# Fitting an antibody to a small, acid-soluble spore protein

How do you grip a surface where acidic side chains sit among aromatic rings and loops of exposed backbone? Charged and polar groups give up water when they are covered, so they usually need a partner in return, while rings and hydrocarbon patches call for a close fit. A site on an H-family small, acid-soluble spore protein from Paenibacillus poses both problems at once.

Our binder is an antibody Fv, made of a heavy and a light variable domain. All structures and outcomes here are computer predictions, and real binding may differ.

The target sequence: MDVNRAQEIVDSPKEFVVQLNNKEVWIDSVDSTTKTATVHERSGDYQASKTVRVDQLKELGEADNRM

The starting antibody: VH: EVKLQESGPSLVKPSQTLSLTCSVTGDSFSYDSWSWIRQFPGNRLEYMGFVNDEGNPHYNPSLKSRISITRDTSKNQYYLDLNSVTTEDTAVYYCANGRLRYWGQGTTVTVSS VL: DIELTQSPATLSVTPGNSVSISCRASQSLQNENGVNVLFWYQQKSHESPRLLIKYVSQLQSGIPSRFSGSGSGTDFTLSINSVETEDLAVYFCQQALTKSLTFGGGTKLEIK

Computed backbone of the complex, before any changes:
Amino acid sequence: MDVNRAQEIVDSPKEFVVQLNNKEVWIDSVDSTTKTATVHERSGDYQASKTVRVDQLKELGEADNRM
Amino acid sequence: EVKLQESGPSLVKPSQTLSLTCSVTGDSFSYDSWSWIRQFPGNRLEYMGFVNDEGNPHYNPSLKSRISITRDTSKNQYYLDLNSVTTEDTAVYYCANGRLRYWGQGTTVTVSS
Amino acid sequence: DIELTQSPATLSVTPGNSVSISCRASQSLQNENGVNVLFWYQQKSHESPRLLIKYVSQLQSGIPSRFSGSGSGTDFTLSINSVETEDLAVYFCQQALTKSLTFGGGTKLEIK
Repeated sequence: MDVNRAQEIVDSPKEFVVQLNNKEVWIDSVDSTTKTATVHERSGDYQASKTVRVDQLKELGEADNRM
Repeated sequence: EVKLQESGPSLVKPSQTLSLTCSVTGDSFSYDSWSWIRQFPGNRLEYMGFVNDEGNPHYNPSLKSRISITRDTSKNQYYLDLNSVTTEDTAVYYCANGRLRYWGQGTTVTVSS
Repeated sequence: DIELTQSPATLSVTPGNSVSISCRASQSLQNENGVNVLFWYQQKSHESPRLLIKYVSQLQSGIPSRFSGSGSGTDFTLSINSVETEDLAVYFCQQALTKSLTFGGGTKLEIK
């Protein structure tokens, strides 16, 4: 995805399904100068948090917020 | 707009179970993780634990024998049960998402005879 | 558990001056990817905590640029450049290196 979209997701009250190498991640922050994002696996473990290029991230759609 | 709201009794007697509900609107409830945090008189914050997007909890080790965190995705609610309370459990109880970005307003629980 | 020690416990400052708040961790907060998993929160009277800074130095959206963070490993600093009266609050550091999240003891910022 591009940097502007990644920043929109971070700032959004809605959650979006995002993948890094076929693993779902949270986008925690975006650096628009370096075009990088800090992410962690969706299971809530920050031990594996890492900074990656935004262009390595795929948006798959809006997450369900009901049920 | 994401809203979290704590509900439950404000007064609990020693040795009883403290039971709280958090109602969530405006977030992707089943996709997110859900936390409980409490704040003692004097400002000290204690992270109590969370329930993840699969319904699996993780508890602060200091509480693990007394605490249960569960969720009901059909109601967009998650729950705190704290057993065998004492006056030392008197605090403001907050619900929040797992990334601690969205917080409820907090509910004061007093443990007293 | 990872202990976070904040200093000072209380700061008193005249508006327009700058302050720094220290957070020291009992062990390194740097994870295996070189990321320091340390966050800062502001809590005003009668409010819930508000996220200020993510991963040491990344400002949360909507936070004024007079707030900044620095540090690595075990030593971290929150800085407020040109303090304003609205900055009256208690400030907390918080680690998420482990699932057993811990908070610092808090620093109360008072405005003269």

Numbering runs sequentially along each chain, with no antibody scheme applied. Binder residues are labelled heavy or light, and each mutant is compared with the parent sequence, meaning the best design up to that point.

## Heavy CDR-H1 beside target E15

Assuming the binder acquires heavy D32S, the complex is predicted to be much less stable. The aspartate lies against target W26 and close to target E15, another negative charge, whereas serine only grazes them. In the neighbouring loop, heavy R99 loses touch with target H40, and heavy R101 loses its hydrogen bond to the backbone of target S12. Removing an apparent charge clash can be costly, perhaps because the same side chain helps hold nearby residues in place.

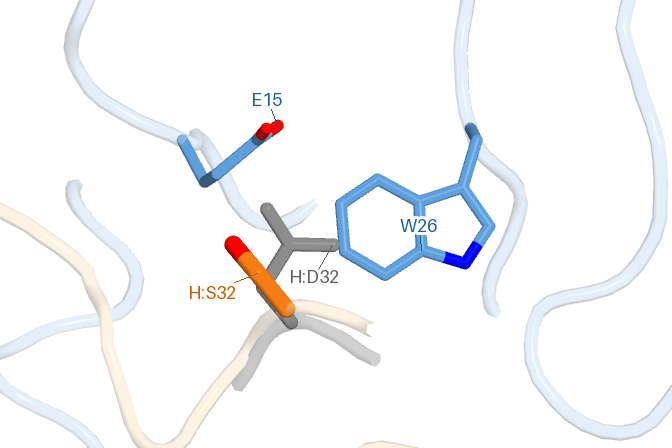
Heavy D32S near target E15 and W26, with the old side chain in gray, the new one in orange and target residues in blue. In every panel, a dashed line is a polar contact in that particular model; a bond that most other predictions lack is treated as absent in the text.

Relative to the parent sequence, heavy F29Y makes a far poorer predicted binder. The phenylalanine just brushes target N65, while tyrosine reaches target E15. Meanwhile heavy Y31 loses its contact with target V17 and its backbone hydrogen bond to target R42. The added hydroxyl may unsettle the loop, and we keep phenylalanine.

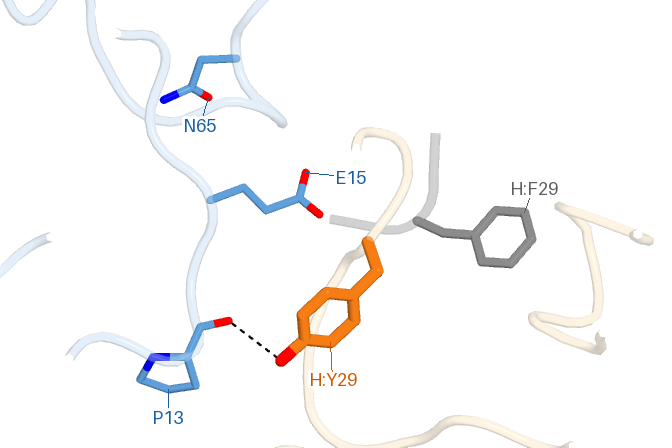
Heavy F29Y with target P13, E15 and N65.

## Around target Y46 and W26

With light Y55K, the modelled antibody holds the target much less firmly. This CDR-L2 tyrosine hydrogen bonds to target D28 and S49 and also nestles against target T38 and Y46. Lysine could in principle pair with the aspartate, but the mutant cannot be placed on the target with any certainty. A flexible charged chain is probably a poor substitute for a broad ring here.

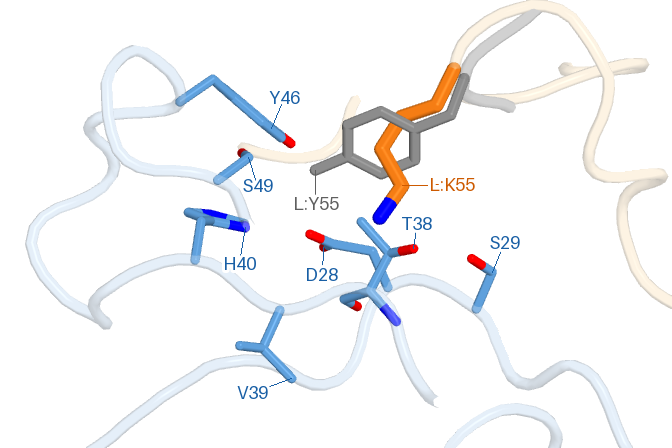
Light Y55K, laid onto the parent's pose, with target D28, S29, T38, V39, H40, Y46 and S49.

If the binder takes on light N31M, the expected complex is far less stable. The asparagine, in CDR-L1, hydrogen bonds to the backbone of target Y46, Q47 and S49. Methionine has no amide to do that job, which plausibly explains why no reliable binding arrangement emerges.

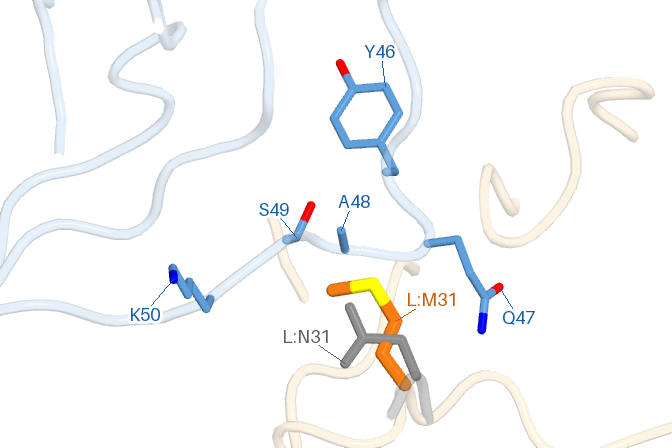
Light N31M, laid onto the parent's pose, beside target Y46 through K50.

Heavy R99T makes the antibody a much poorer binder than its parent in the prediction. This CDR-H3 arginine forms a salt bridge with target E15 and lies along target W26 and H40. Threonine has neither the reach nor the charge, and the mutant's position on the target is uncertain. The parent sequence is still the starting antibody.

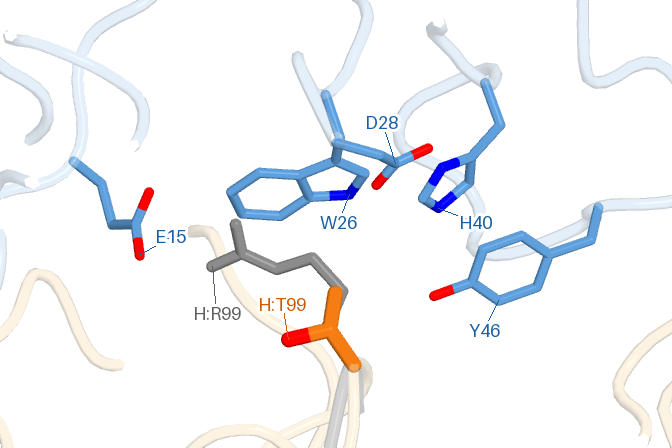
Heavy R99T, laid onto the parent's pose, with target E15, W26, D28, H40 and Y46.

## Target P13 and the loop from Q47 to K50

With heavy D27L, the antibody is predicted to hold the target more firmly. The CDR-H1 aspartate makes a backbone-mediated hydrogen bond with target N65, but sits near the negative charge of target E15. Leucine instead rests on target P13. Heavy Y102 joins it there, and heavy R101 comes up against target D11. Trading a likely repulsion for a hydrophobic contact with proline seems to pay, and this mutant becomes the parent sequence.

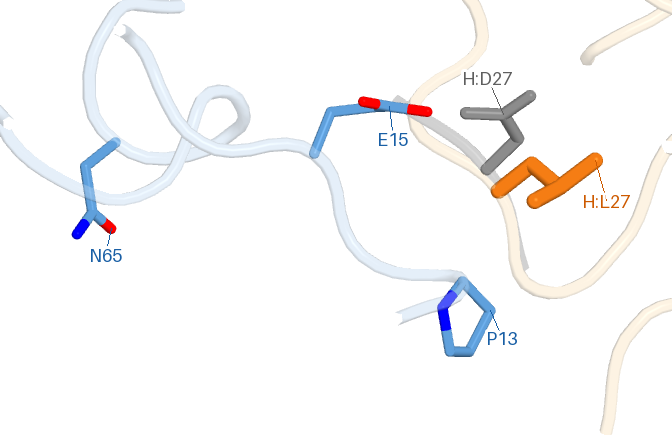
Heavy D27L with target P13, E15 and N65.

Assuming light L97I is added, the complex should be about as stable as before, according to the prediction. The CDR-L3 leucine leans on target Q47, and isoleucine meets it only lightly. The closeness of this contact seems to matter little, and leucine stays.

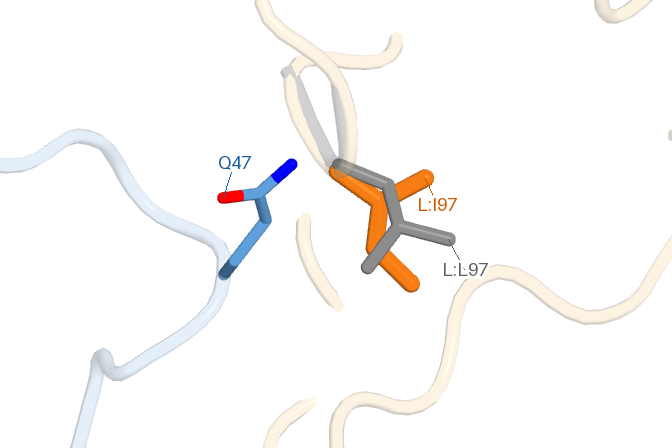
Light L97I beside target Q47.

Compared with the parent sequence, light V35L gives a better predicted binder. Valine and leucine both sit against target S49 and K50, so the longer side chain finds no new partner. Elsewhere, light E32 gains a backbone-to-backbone hydrogen bond with target Q47, and heavy D53 gains contact with target R42. Leucine may fill the space better and help seat CDR-L1. The change is carried forward alongside heavy D27L.

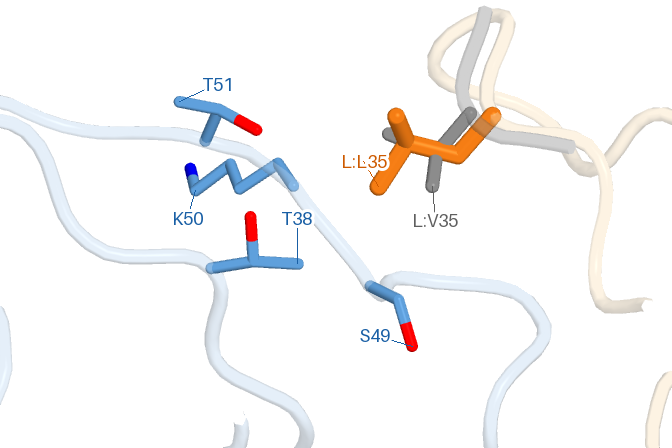
Light V35L with target T38, S49, K50 and T51.

## Light CDR-L2 and heavy CDR-H1

With light Y55G, the computed hold on the target is far weaker. Glycine keeps none of the tyrosine's contacts with target D28, T38, Y46 and S49, and the antibody settles in a different position. Light K99 picks up target D45, but heavy L27 leaves target P13, and heavy S28 and Y31 lose interactions with target E15. The effect reaches the other chain, suggesting that the ring helps orient the whole Fv.

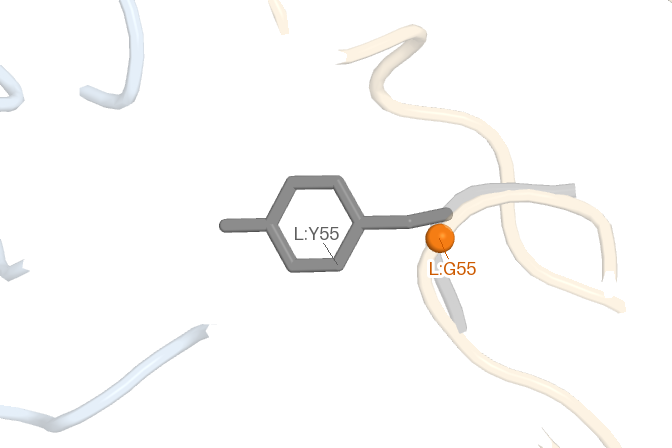
Light Y55G, with the old binder laid onto the new pose and no target residue near enough to draw.

Should the binder acquire heavy F29L, the predicted complex is less stable. Neither side chain touches the target consistently in this background, yet their neighbours move. Heavy V2 and L27 leave target P13, and heavy S28 loses its hydrogen bond to the backbone of target E15. New contacts, including a salt bridge from heavy R101 to target E15, apparently do not compensate. Since tyrosine also fares badly, phenylalanine may be the shape that supports this loop from within.

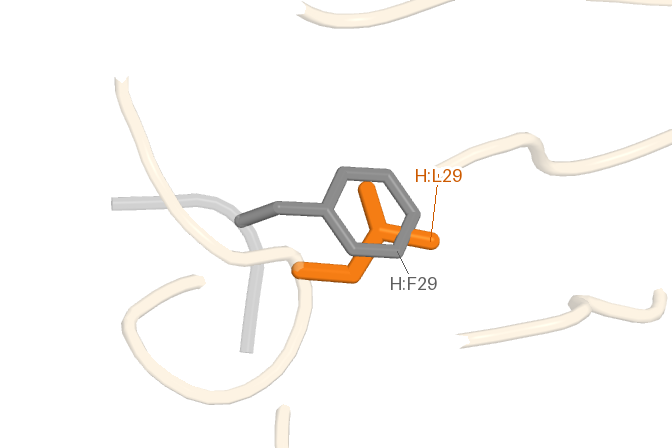
Heavy F29L, with the old binder laid onto the new pose and no target residue within drawing range.

Against the parent sequence, light K54M yields a better binder in the model. This framework lysine, just before CDR-L2, hydrogen bonds to the backbone of target D28 but forms no salt bridge with it. Methionine lies against the same residue, while light Q58 gives up a hydrogen bond to target S29 and gains contact with target T38. An uncharged chain may occupy this space without the cost of stripping water from lysine. The change joins the parent sequence.

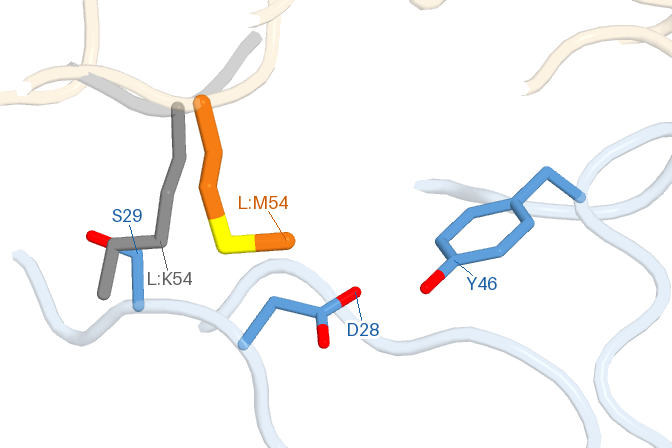
Light K54M with target D28, S29 and Y46.

With heavy Y31L, the antibody is expected to hold the target less firmly. The tyrosine spreads across target E15, V17, W26, R42 and A63 and hydrogen bonds to target E24. Leucine keeps only target R42 and A63, including the backbone hydrogen bond to R42. Being hydrophobic is apparently not enough to cover this wide patch, so tyrosine remains.

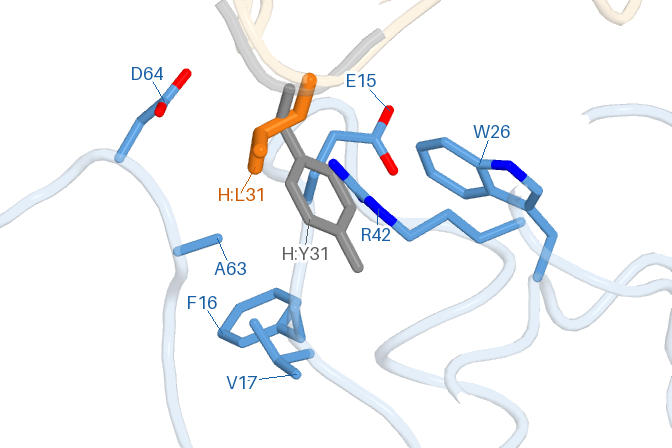
Heavy Y31L with target E15, F16, V17, W26, R42, A63 and D64.

## The light-chain loops along target Y46 to S49

Assuming the updated parent acquires light L97I, predicted stability is about the same. Leucine now makes a backbone-mediated hydrogen bond with target Q47 as well as touching it, and isoleucine keeps only the touch. As before, the position seems indifferent to which isomer it carries, and the change is not kept.

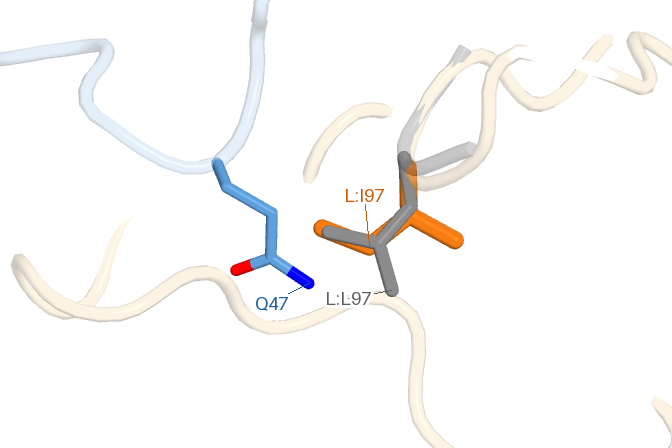
Light L97I in the updated parent, next to target Q47.

Relative to this parent sequence, light Y55K produces a far poorer predicted binder. The tyrosine still sits among target D28, T38, Y46 and S49, and lysine again leaves the binding arrangement unresolved. The changes adopted since the first attempt do not appear to make the ring dispensable.

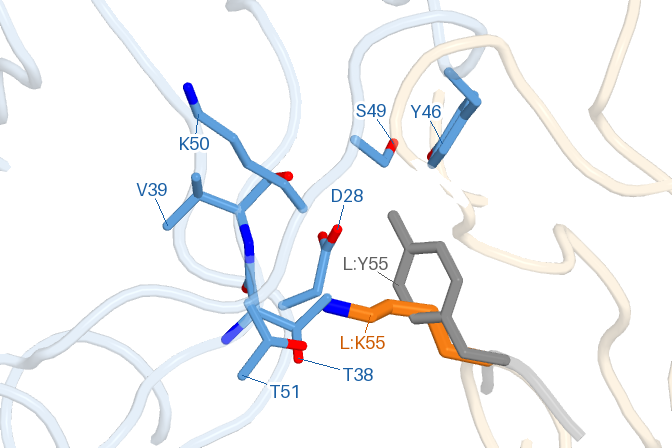
Light Y55K, laid onto the updated parent's pose, with target D28, T38, V39, Y46, S49, K50 and T51.

With light E32D, the modelled antibody holds the target about as firmly. The shorter aspartate loses contact with target A48 but still touches target Q47 and keeps the backbone-to-backbone hydrogen bond with it. That bond does not depend on side-chain length, which may explain the tolerance. Glutamate stays.

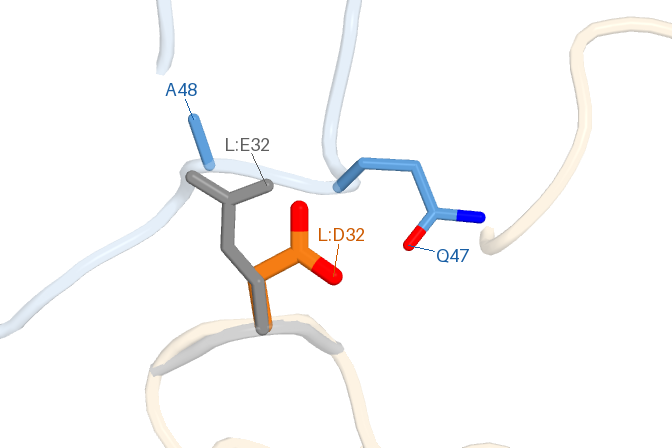
Light E32D with target Q47 and A48.

## The target strand carrying W26 and D28

If the binder acquires heavy R99D, the complex is predicted to be less stable. The salt bridge to target E15 and the contacts with target W26 and H40 disappear, and the new carboxylate lies near that of target D28. Light Q58 also loses target T38. Both replacements at heavy 99 point to arginine's length and positive charge, although the contacts do not explain why aspartate costs less here than threonine did in the starting antibody.

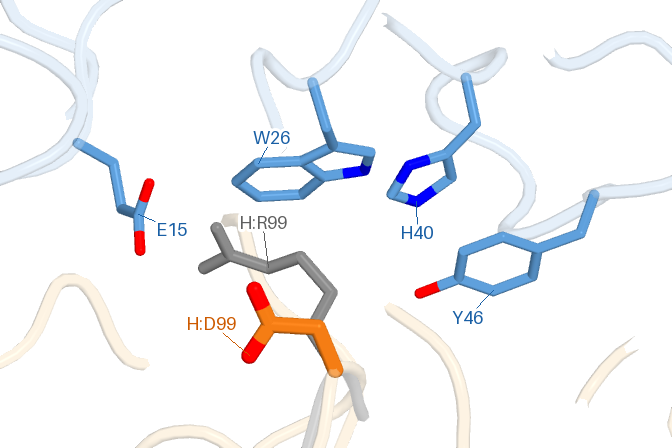
Heavy R99D with target E15, W26, H40 and Y46.

Next to the parent sequence, light Y55F makes a poorer predicted binder. Phenylalanine still fits against target T38, Y46 and S49, but lacks the hydroxyl that bonds to target D28 and S49. Nearby contacts reshuffle: heavy R99, for example, leaves target H40 and hydrogen bonds to the backbone of target I27. The setback is milder than with lysine or glycine, suggesting that ring and hydroxyl each contribute.

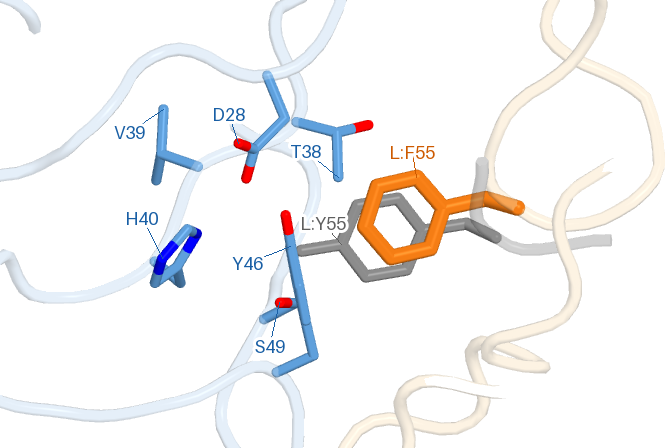
Light Y55F with target D28, T38, V39, H40, Y46 and S49.

With heavy Y31F, the predicted hold is about as firm as before. Phenylalanine loses the hydrogen bond to target E24, but preserves the ring's other contacts and adds target R66. Read alongside the leucine mutant, this suggests that the ring matters here and the hydroxyl is optional. The parent keeps its tyrosine.

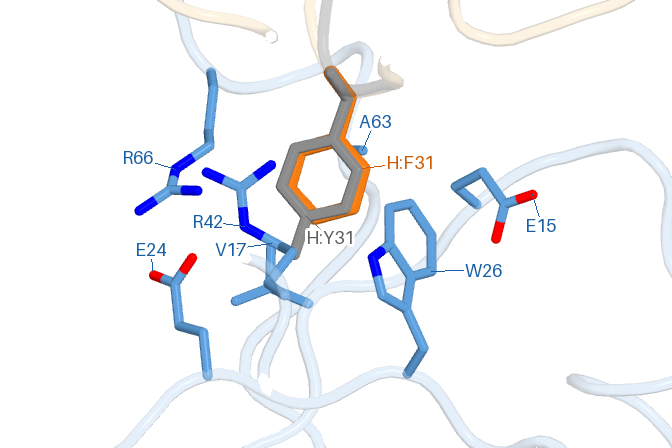
Heavy Y31F with target E15, V17, E24, W26, R42, A63 and R66.

## The whole interface

The best design combines heavy D27L, light V35L and light K54M. It is predicted to bind far better than the starting antibody, and its interface is modelled with confidence.

The final antibody: VH: EVKLQESGPSLVKPSQTLSLTCSVTGLSFSYDSWSWIRQFPGNRLEYMGFVNDEGNPHYNPSLKSRISITRDTSKNQYYLDLNSVTTEDTAVYYCANGRLRYWGQGTTVTVSS VL: DIELTQSPATLSVTPGNSVSISCRASQSLQNENGLNVLFWYQQKSHESPRLLIMYVSQLQSGIPSRFSGSGSGTDFTLSINSVETEDLAVYFCQQALTKSLTFGGGTKLEIK

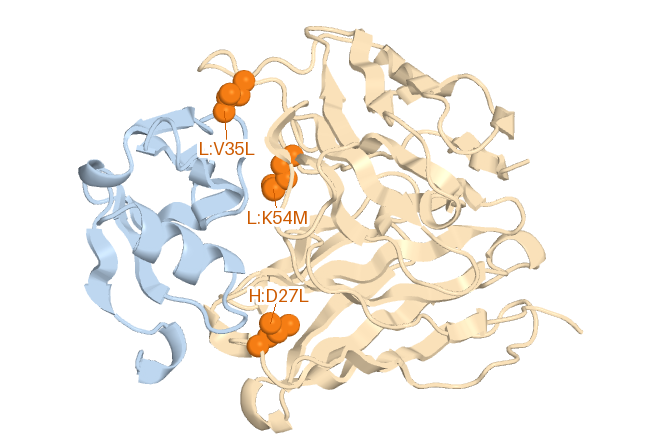
The final complex, with the target in pale blue, the binder in pale orange and side chains that differ from the start as orange spheres.

For this target, the predictions favor an aromatic ring on each chain. Light 55 calls for tyrosine, with its ring against target T38 and Y46 and its hydroxyl bonded to target D28 and S49. Heavy 31 takes either tyrosine or phenylalanine over target V17, W26 and R42. They also favor arginine at heavy 99 to pair with target E15, and asparagine at light 31 to meet the backbone of the target's Y46 to S49 loop.

Around these residues, nonpolar side chains do well: leucine at heavy 27 on target P13, leucine at light 35 against target S49 and K50, and methionine at light 54 beside target D28. Light 32 and light 97 tolerate the close relatives tried.

The predictions argue against removing either ring, shortening heavy R99, or swapping the amide of light N31 for a nonpolar chain. They also favor leaving heavy F29 and D32 alone, although one hardly meets the target and the other sits beside a fellow acid. Charge alone is a poor guide on this acidic surface, where neither position tested with a lysine prefers it.